# Shaping a minibinder against PhnA

The target is the protein PhnA from Umboniibacter, though the sequence here may cover just one domain. The site of interest spans helices and neighboring loops, with a mixture of hydrophobic and charged side chains.

Target sequence: MSKGREKHQARLNELSLFGKDLARRSGRKCELCEASGVALKVVEVEPAPKEPDFNYCVFICDSCDDQLRSPKRRDHNHWRCLAQSVWSETPAIQALSIWLVRQIPEDWATDTVEMLFADEHVMQWADTINFDGK

Starting minibinder, 75 residues: NKLSPEQKAFFKRFAKLTGVASGEEFDEYFEEAIERGEVTYEELEKEVEKFLKKHPKYRNAIKQLRKKAEALAKQ

Folding the sequences together gives this model.
Amino acid sequence: MSKGREKHQARLNELSLFGKDLARRSGRKCELCEASGVALKVVEVEPAPKEPDFNYCVFICDSCDDQLRSPKRRDHNHWRCLAQSVWSETPAIQALSIWLVRQIPEDWATDTVEMLFADEHVMQWADTINFDGK
Amino acid sequence: NKLSPEQKAFFKRFAKLTGVASGEEFDEYFEEAIERGEVTYEELEKEVEKFLKKHPKYRNAIKQLRKKAEALAKQ
């Protein structure tokens, strides 16, 4: 029990060390919705590697994080940003965006899915993401 | 004056990305205009360059569309 809590806290501490570089990469904006002037947090994109890895981390706002984890709370107008983020140069953001946009039942999202292209490893990553337990 | 399969796949998707034409509109109007010499390949490439100057955040999208076009042409 205490070793599991200590290991989890150690992981969070290691992830927090990425915050400066993630703020630089993101331009201090949410990497999904580009919101600025809001608190941003480090989120690991599934499947998380055994060791914390910067390339599996995204820097996103609480609104995006909450909606990723709660399908019923997803506001489809909020997620129009996915039409842009599916083209991200950051593979973790691209994979996450592809995974999510596929689930948005709107014409703009369907059009986005039809147009998108990503390297094979990003497409495979998008297929394995599961933030909502499904 | 005929686009290669790779060029056709790329420009068709570029037109859709920029909102200039749907895939069906591209097949009906733009491809035929190119065959008749009313629009040149060089003019189309200049439009891509102009778009990227105005919208540099789309650089990766254009790169990925070219890769998609290459992949489709190999099928």

Each round makes one or more replacements in the best design so far, and every replacement is on the binder. All structures and outcomes come from computer predictions, with nothing measured in the lab.

## The binder's second helix and a nearby loop

Q: The starting design has no reliably modelled position on the target, so the contacts of its R36, in helix 2, are unknown. Would R36K hurt the binder's grip?

A: No, it is predicted to improve it. K36 makes no consistent contact with the target, so the contacts do not explain why trading one positive side chain for another helps. R36K is carried forward.

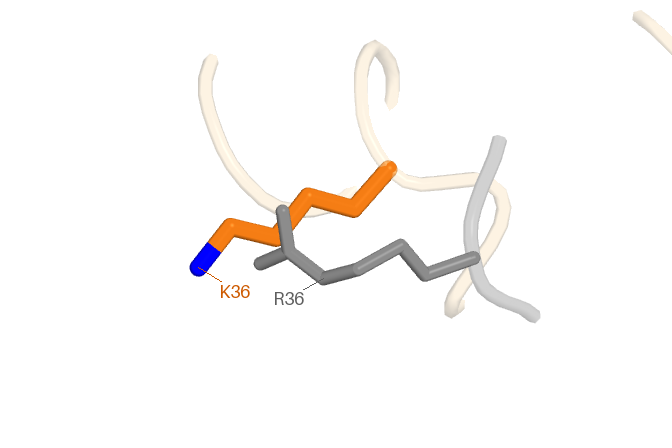
R36K, with the old binder laid onto the new pose; close-ups show the old side chain in gray, the new in orange and target residues in blue, though none is near enough here. In every panel, a dashed line is a polar contact in that particular model; the text goes by what most predictions agree on, which may be fewer bonds.

Q: The binder's T40 sits in a loop and has no lasting contact with the target. Is the T40S variant predicted to bind more strongly?

A: No, it is predicted to bind more weakly, and its placement becomes uncertain. Threonine's extra methyl group may help shape the loop, though no contact confirms this. T40 stays.

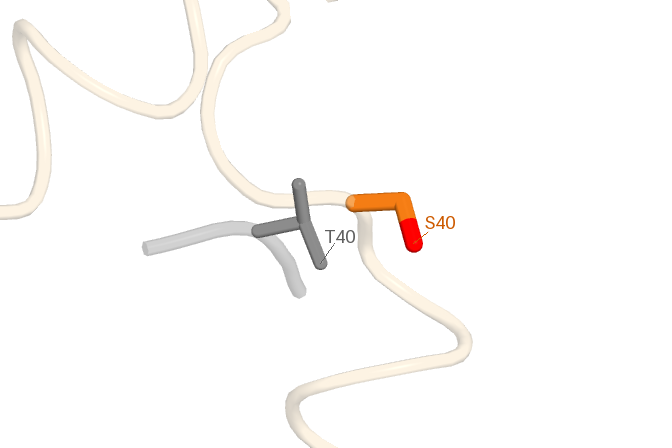
T40S, with no target residue close enough to draw.

## Along the binder's first helix

Q: The binder's V20 makes a backbone hydrogen bond to the target's R80. Can you tell me whether binding gets worse or better with V20P?

A: Worse, according to the prediction, and the binder no longer docks convincingly. Proline lacks a backbone NH and restricts the chain, so it may distort the stretch of helix that meets R80. V20 stays.

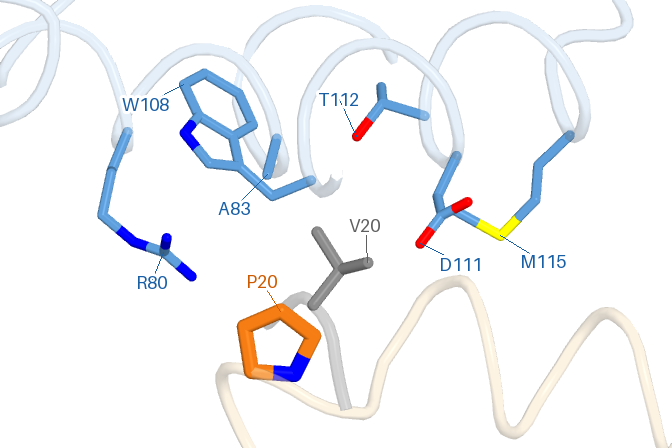
V20P laid onto the earlier design's pose, with target residues including R80, W108 and M115.

Q: The binder's K16 rests against the target's D111 and M115 and forms salt bridges with its D111 and E114. If we introduce K16L, should we expect the binder to improve?

A: No, expect a steep decline. The variant has no dependable position on the target. Leucine keeps some of lysine's hydrocarbon surface but cannot pair with acidic side chains, which probably accounts for the loss.

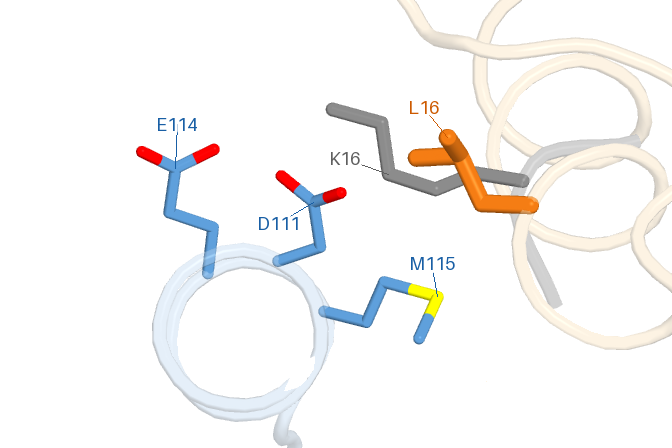
K16L laid onto the earlier design's pose, beside the target's D111, E114 and M115.

Q: Next door, the binder's L17 lies against the target's M115. Is binding preserved, improved, or reduced following L17E?

A: Sharply reduced in the prediction, with no clear docking arrangement left. The likely problem is that a charged carboxylate, which prefers water, replaces a greasy partner for methionine. L17 stays.

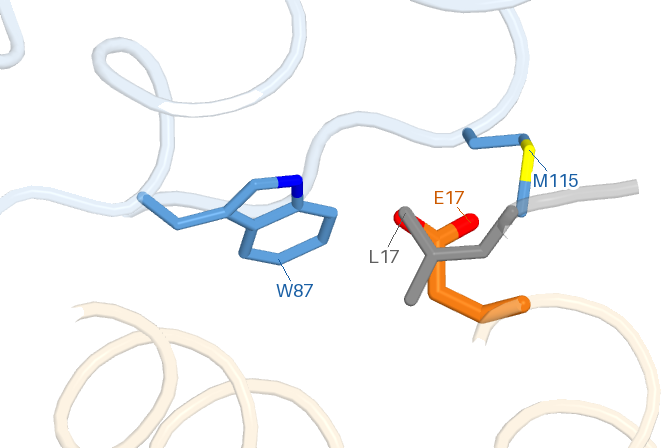
L17E, with the target's W87 and M115.

Q: Back at the binder's K16, the lysine still touches the target's M115 and pairs with its D111 and E114. Would K16Q hurt the binder's grip?

A: Yes, it is expected to weaken binding, and the placement is again uncertain. Glutamine can form hydrogen bonds but has no charge. With both a polar and a hydrophobic substitute falling short, the positive charge looks important, and K16 stays.

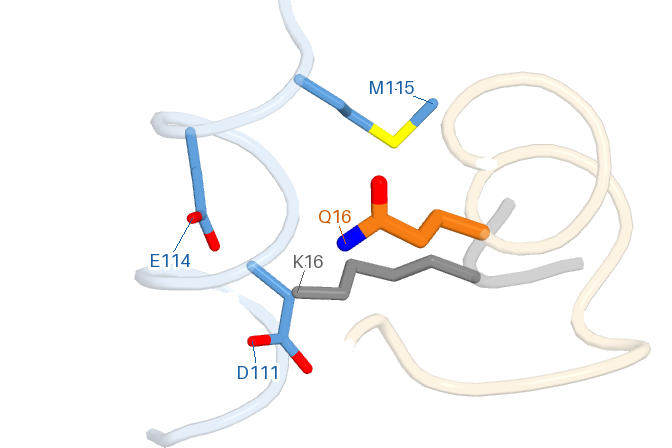
K16Q, with the target's D111, E114 and M115.

## Around the margins of the interface

Q: The binder's E28, in helix 2, has no regular partner on the target. Is the E28K variant predicted to bind more strongly?

A: No, predicted binding is comparable. K28 also stays clear of the target, which probably explains why even a charge reversal matters so little. It is not kept.

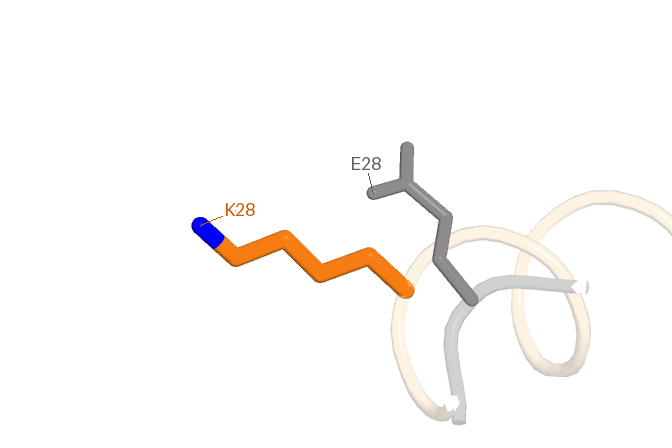
E28K, with no target residue within drawing range.

Q: The binder's R13, in helix 1, just grazes the target's M115. Does binding get worse or better with R13L?

A: Better, the prediction suggests. L13 also only brushes M115, but the binder's K68 gains a hydrogen bond to that residue's backbone. Meanwhile the binder's K16 loses its packing and salt bridge with the target's D111, and the binder's Y58 comes away from the target's W87.

Leucine may be a better neighbor for methionine than charged arginine is, although such mixed changes leave the cause unclear. R13L joins R36K in the best design so far.

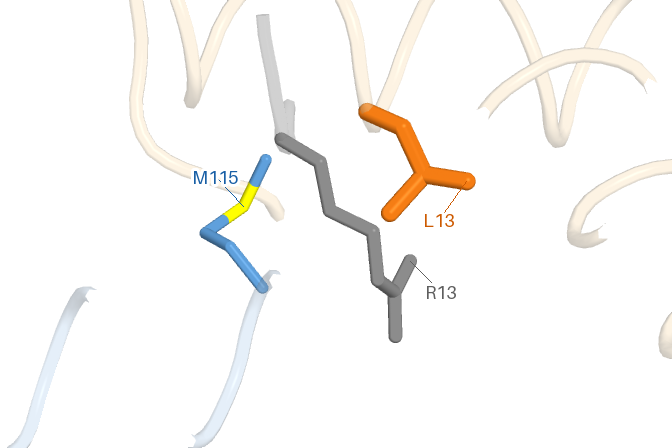
R13L, next to the target's M115.

Q: The binder's H55 lies in a loop, without a persistent target contact. If we introduce H55M, should we expect an improvement?

A: No, expect no meaningful change. Methionine finds no partner on the target either, so its hydrophobic surface presumably goes unused. H55 stays.

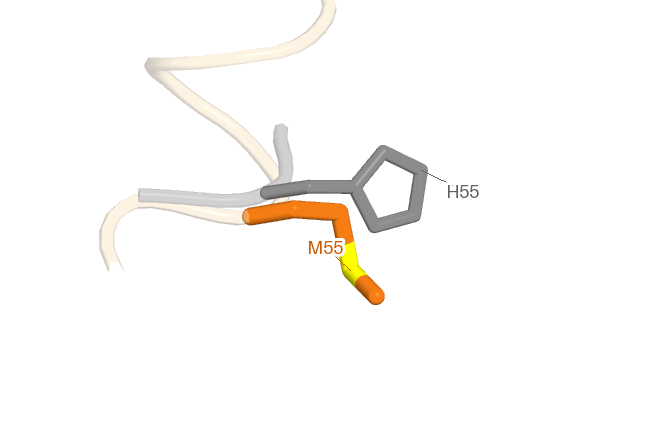
H55M, with no target residue near enough to show.

## Along the binder's fourth helix

Q: The binder's A61 sits against the target's W87. Is binding preserved, improved, or reduced following A61F?

A: Greatly reduced, by prediction, and the binder cannot be placed with confidence. Pairing two aromatic rings sounds attractive, but alanine probably lets the helix approach the tryptophan so closely that a phenyl ring has no room.

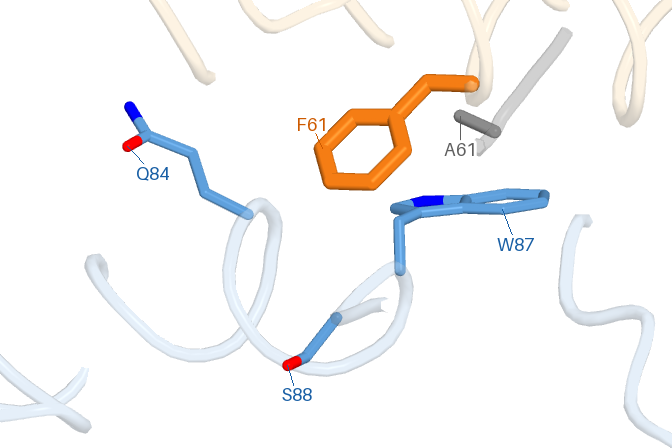
A61F, with the target's Q84, W87 and S88.

Q: The best design so far still has A61 against the target's W87. Would A61E hurt its grip?

A: Yes, modelled binding is much weaker, with no settled arrangement of the two proteins. Glutamate adds both bulk and charge beside the ring. Since two chemically different, larger residues both fare badly, limited space is the simplest inference. A61 stays.

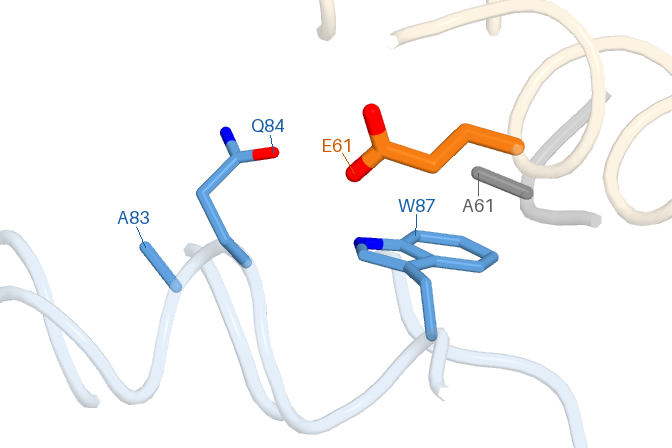
A61E, with the target's A83, Q84 and W87.

Q: The binder's R59 makes no sustained contact with the target. Is the R59H variant predicted to bind more strongly?

A: No, the prediction is about the same. H59 lightly brushes the target's E89, apparently too little to matter, and the replacement is not kept.

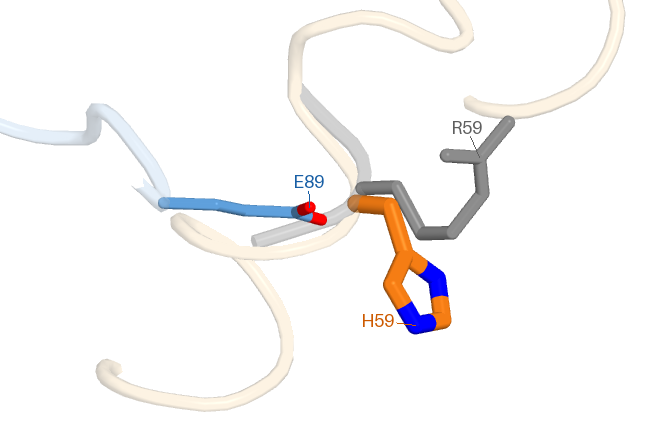
R59H, near the target's E89.

Q: The binder's K68 hydrogen-bonds to the backbone of the target's E114 and M115 and leans on its F117. Can you tell me whether binding gets worse or better with K68L?

A: Most likely neither, going by the prediction. L68 gives up the hydrogen bonds and nestles against the target's M115 and F117. Elsewhere in the binder, K16 regains packing with the target's D111 and Y58 meets the target's A83 and W87, while L65 loses touch with that tryptophan. The added packing may roughly repay what is lost. K68 stays.

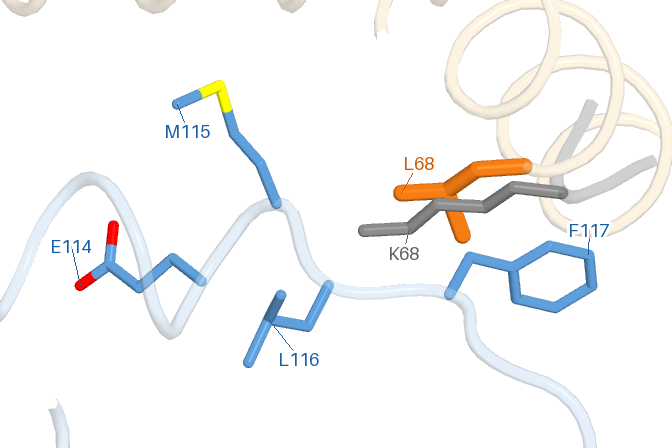
K68L, with the target's E114, M115, L116 and F117.

Q: The binder's L65 presses against the target's W87. If we introduce L65A, should we expect the binder to improve?

A: No, expect a large decline. The binder loses its well-defined position, probably because alanine is too short to cover the tryptophan and leaves a gap in the hydrophobic contact.

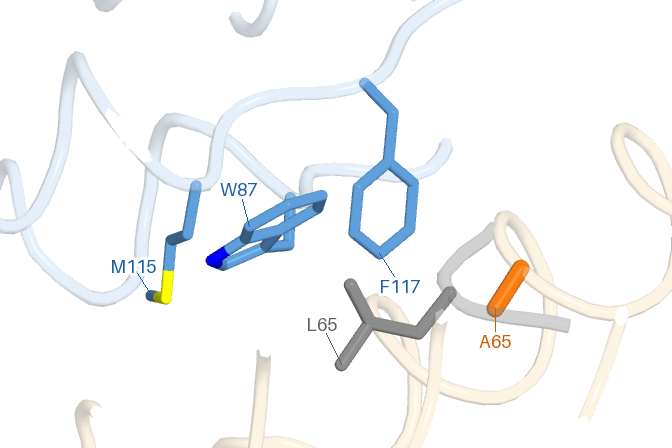
L65A, with the target's W87, M115 and F117.

Q: Starting again from the binder's L65 against the target's W87, is binding preserved, improved, or reduced following L65W?

A: Predicted binding is reduced, and by a lot. No trustworthy docking emerges. Tryptophan is hydrophobic but much bulkier than leucine, so together with L65A this suggests a space that fits a medium-sized side chain. L65 stays.

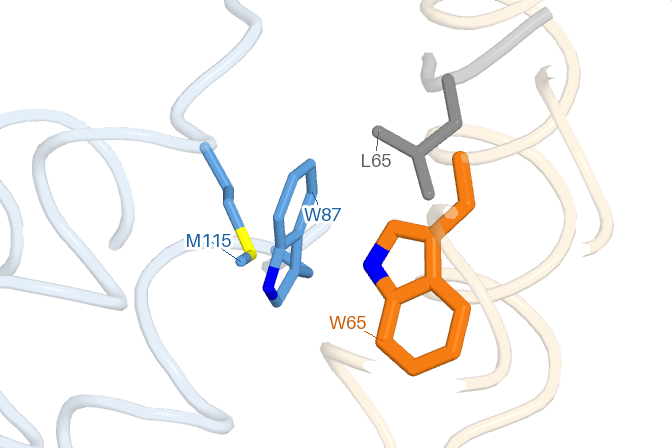
L65W, with the target's W87 and M115.

## Across the binder's helices

Q: Neither the binder's Y41, in helix 3, nor its A71, in helix 4, keeps up a contact with the target. Would making Y41E and A71V together hurt the binder's grip?

A: No, the pair is predicted to improve it greatly. V71 now packs against the target's F117, while E41 remains out of contact. In helix 1, the binder's K16 recovers its packing and salt bridge with the target's D111, and the backbone hydrogen bond from the binder's V20 to the target's R80 is seen again.

Valine's extra methyl groups plausibly extend the hydrophobic interface, but Y41E could also act through the binder's fold. Neither is tested alone, so the credit belongs to the pair. Both are carried forward.

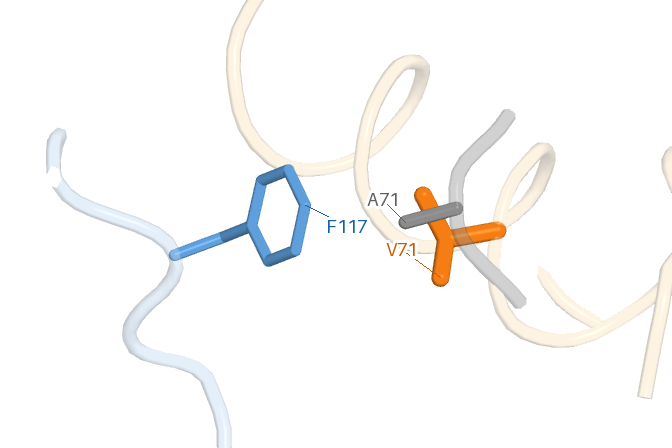
A71V, beside the target's F117.

Q: In this updated design, the binder's R59 in helix 4 still has no stable target contact. Is the R59K variant predicted to bind more strongly?

A: No, computed binding is comparable. Lysine keeps the charge and likewise finds no partner. As with R59H, the position seems to contribute little, and R59 stays.

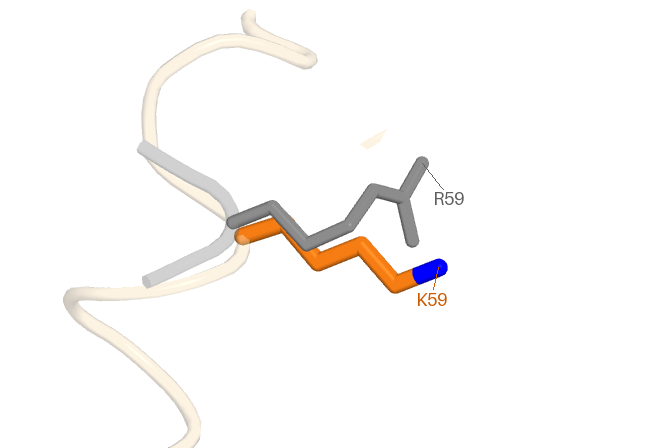
R59K, with no target residue close enough to appear.

Q: The binder's V20 now touches the target's M115 as well as bonding through its backbone to the target's R80, while the binder's loop residue H55 has no regular contact. Does binding get worse or better with V20I and H55M together?

A: Worse, the prediction indicates. I20 keeps both interactions and also presses on the target's D111, while M55 makes no lasting contact. H55M alone was neutral earlier, which casts suspicion on isoleucine crowding the aspartate. That test used an earlier design, however, so the cause is not isolated. Neither replacement is kept.

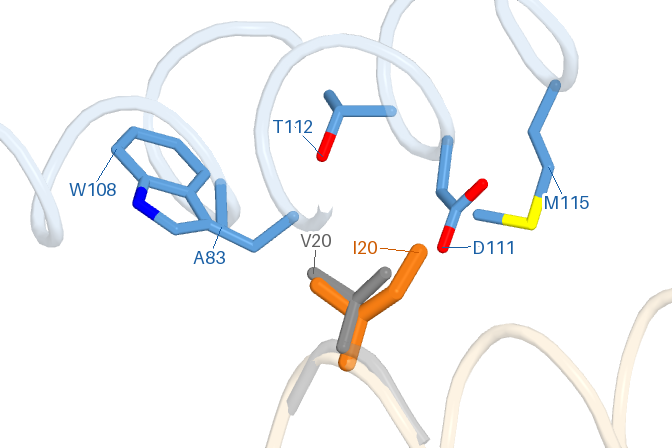
V20I, with the target's A83, W108, D111, T112 and M115.

Q: The binder's A15, in helix 1, does not consistently reach the target. If we introduce A15V, should we expect an improvement?

A: No, expect no meaningful change. V15 does not engage the target either, probably because this side of the helix faces away from it. A15 stays.

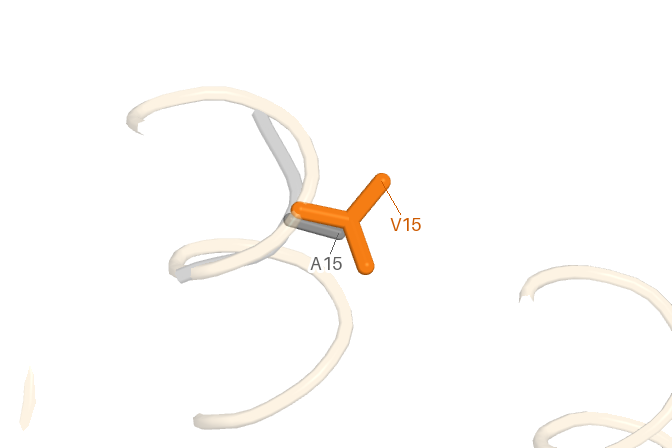
A15V, with no target residue near enough to draw.

## The whole interface

The best design overall carries R13L, R36K, Y41E and A71V. It is predicted to bind far better than the starting design, although confidence in its modelled interface is only moderate.

Final sequence: NKLSPEQKAFFKLFAKLTGVASGEEFDEYFEEAIEKGEVTEEELEKEVEKFLKKHPKYRNAIKQLRKKAEVLAKQ

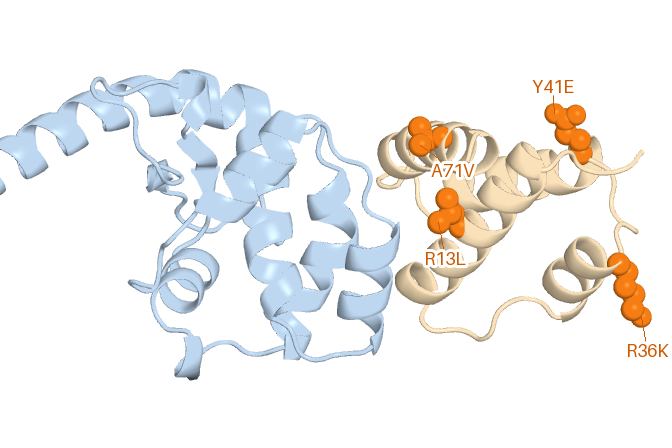
The final complex, with the target in pale blue, the binder in pale orange and the side chains that differ from the start as orange spheres.

The predictions favor a binder that covers the target's W87, M115 and F117 with closely fitting side chains. The target's W87 meets the binder's Y58, A61, Q64 and L65, and its backbone takes a hydrogen bond from the binder's N60. Size appears critical here, with a small residue favored at binder position 61 and a medium hydrophobic one at 65. Nearby, the binder's K57 forms a salt bridge with the target's E34, though no round tests it.

Around the target's M115, the predictions favor leucine at binder positions 13 and 17 and valine at 20, plus a positive charge at 16 for the target's D111 and E114. The target's F117 is covered by the binder's K67, K68 and V71. Position 68 accepts either lysine or leucine, and valine at 71 is favored in combination with Y41E.

On the binder, the predictions argue against neutralizing K16, putting an acid at 17 or proline at 20, enlarging A61, and making L65 much smaller or larger. They also disfavor T40S and the pairing of V20I with H55M. Replacements away from the interface often change little, but R36K and T40S show that they still deserve checking.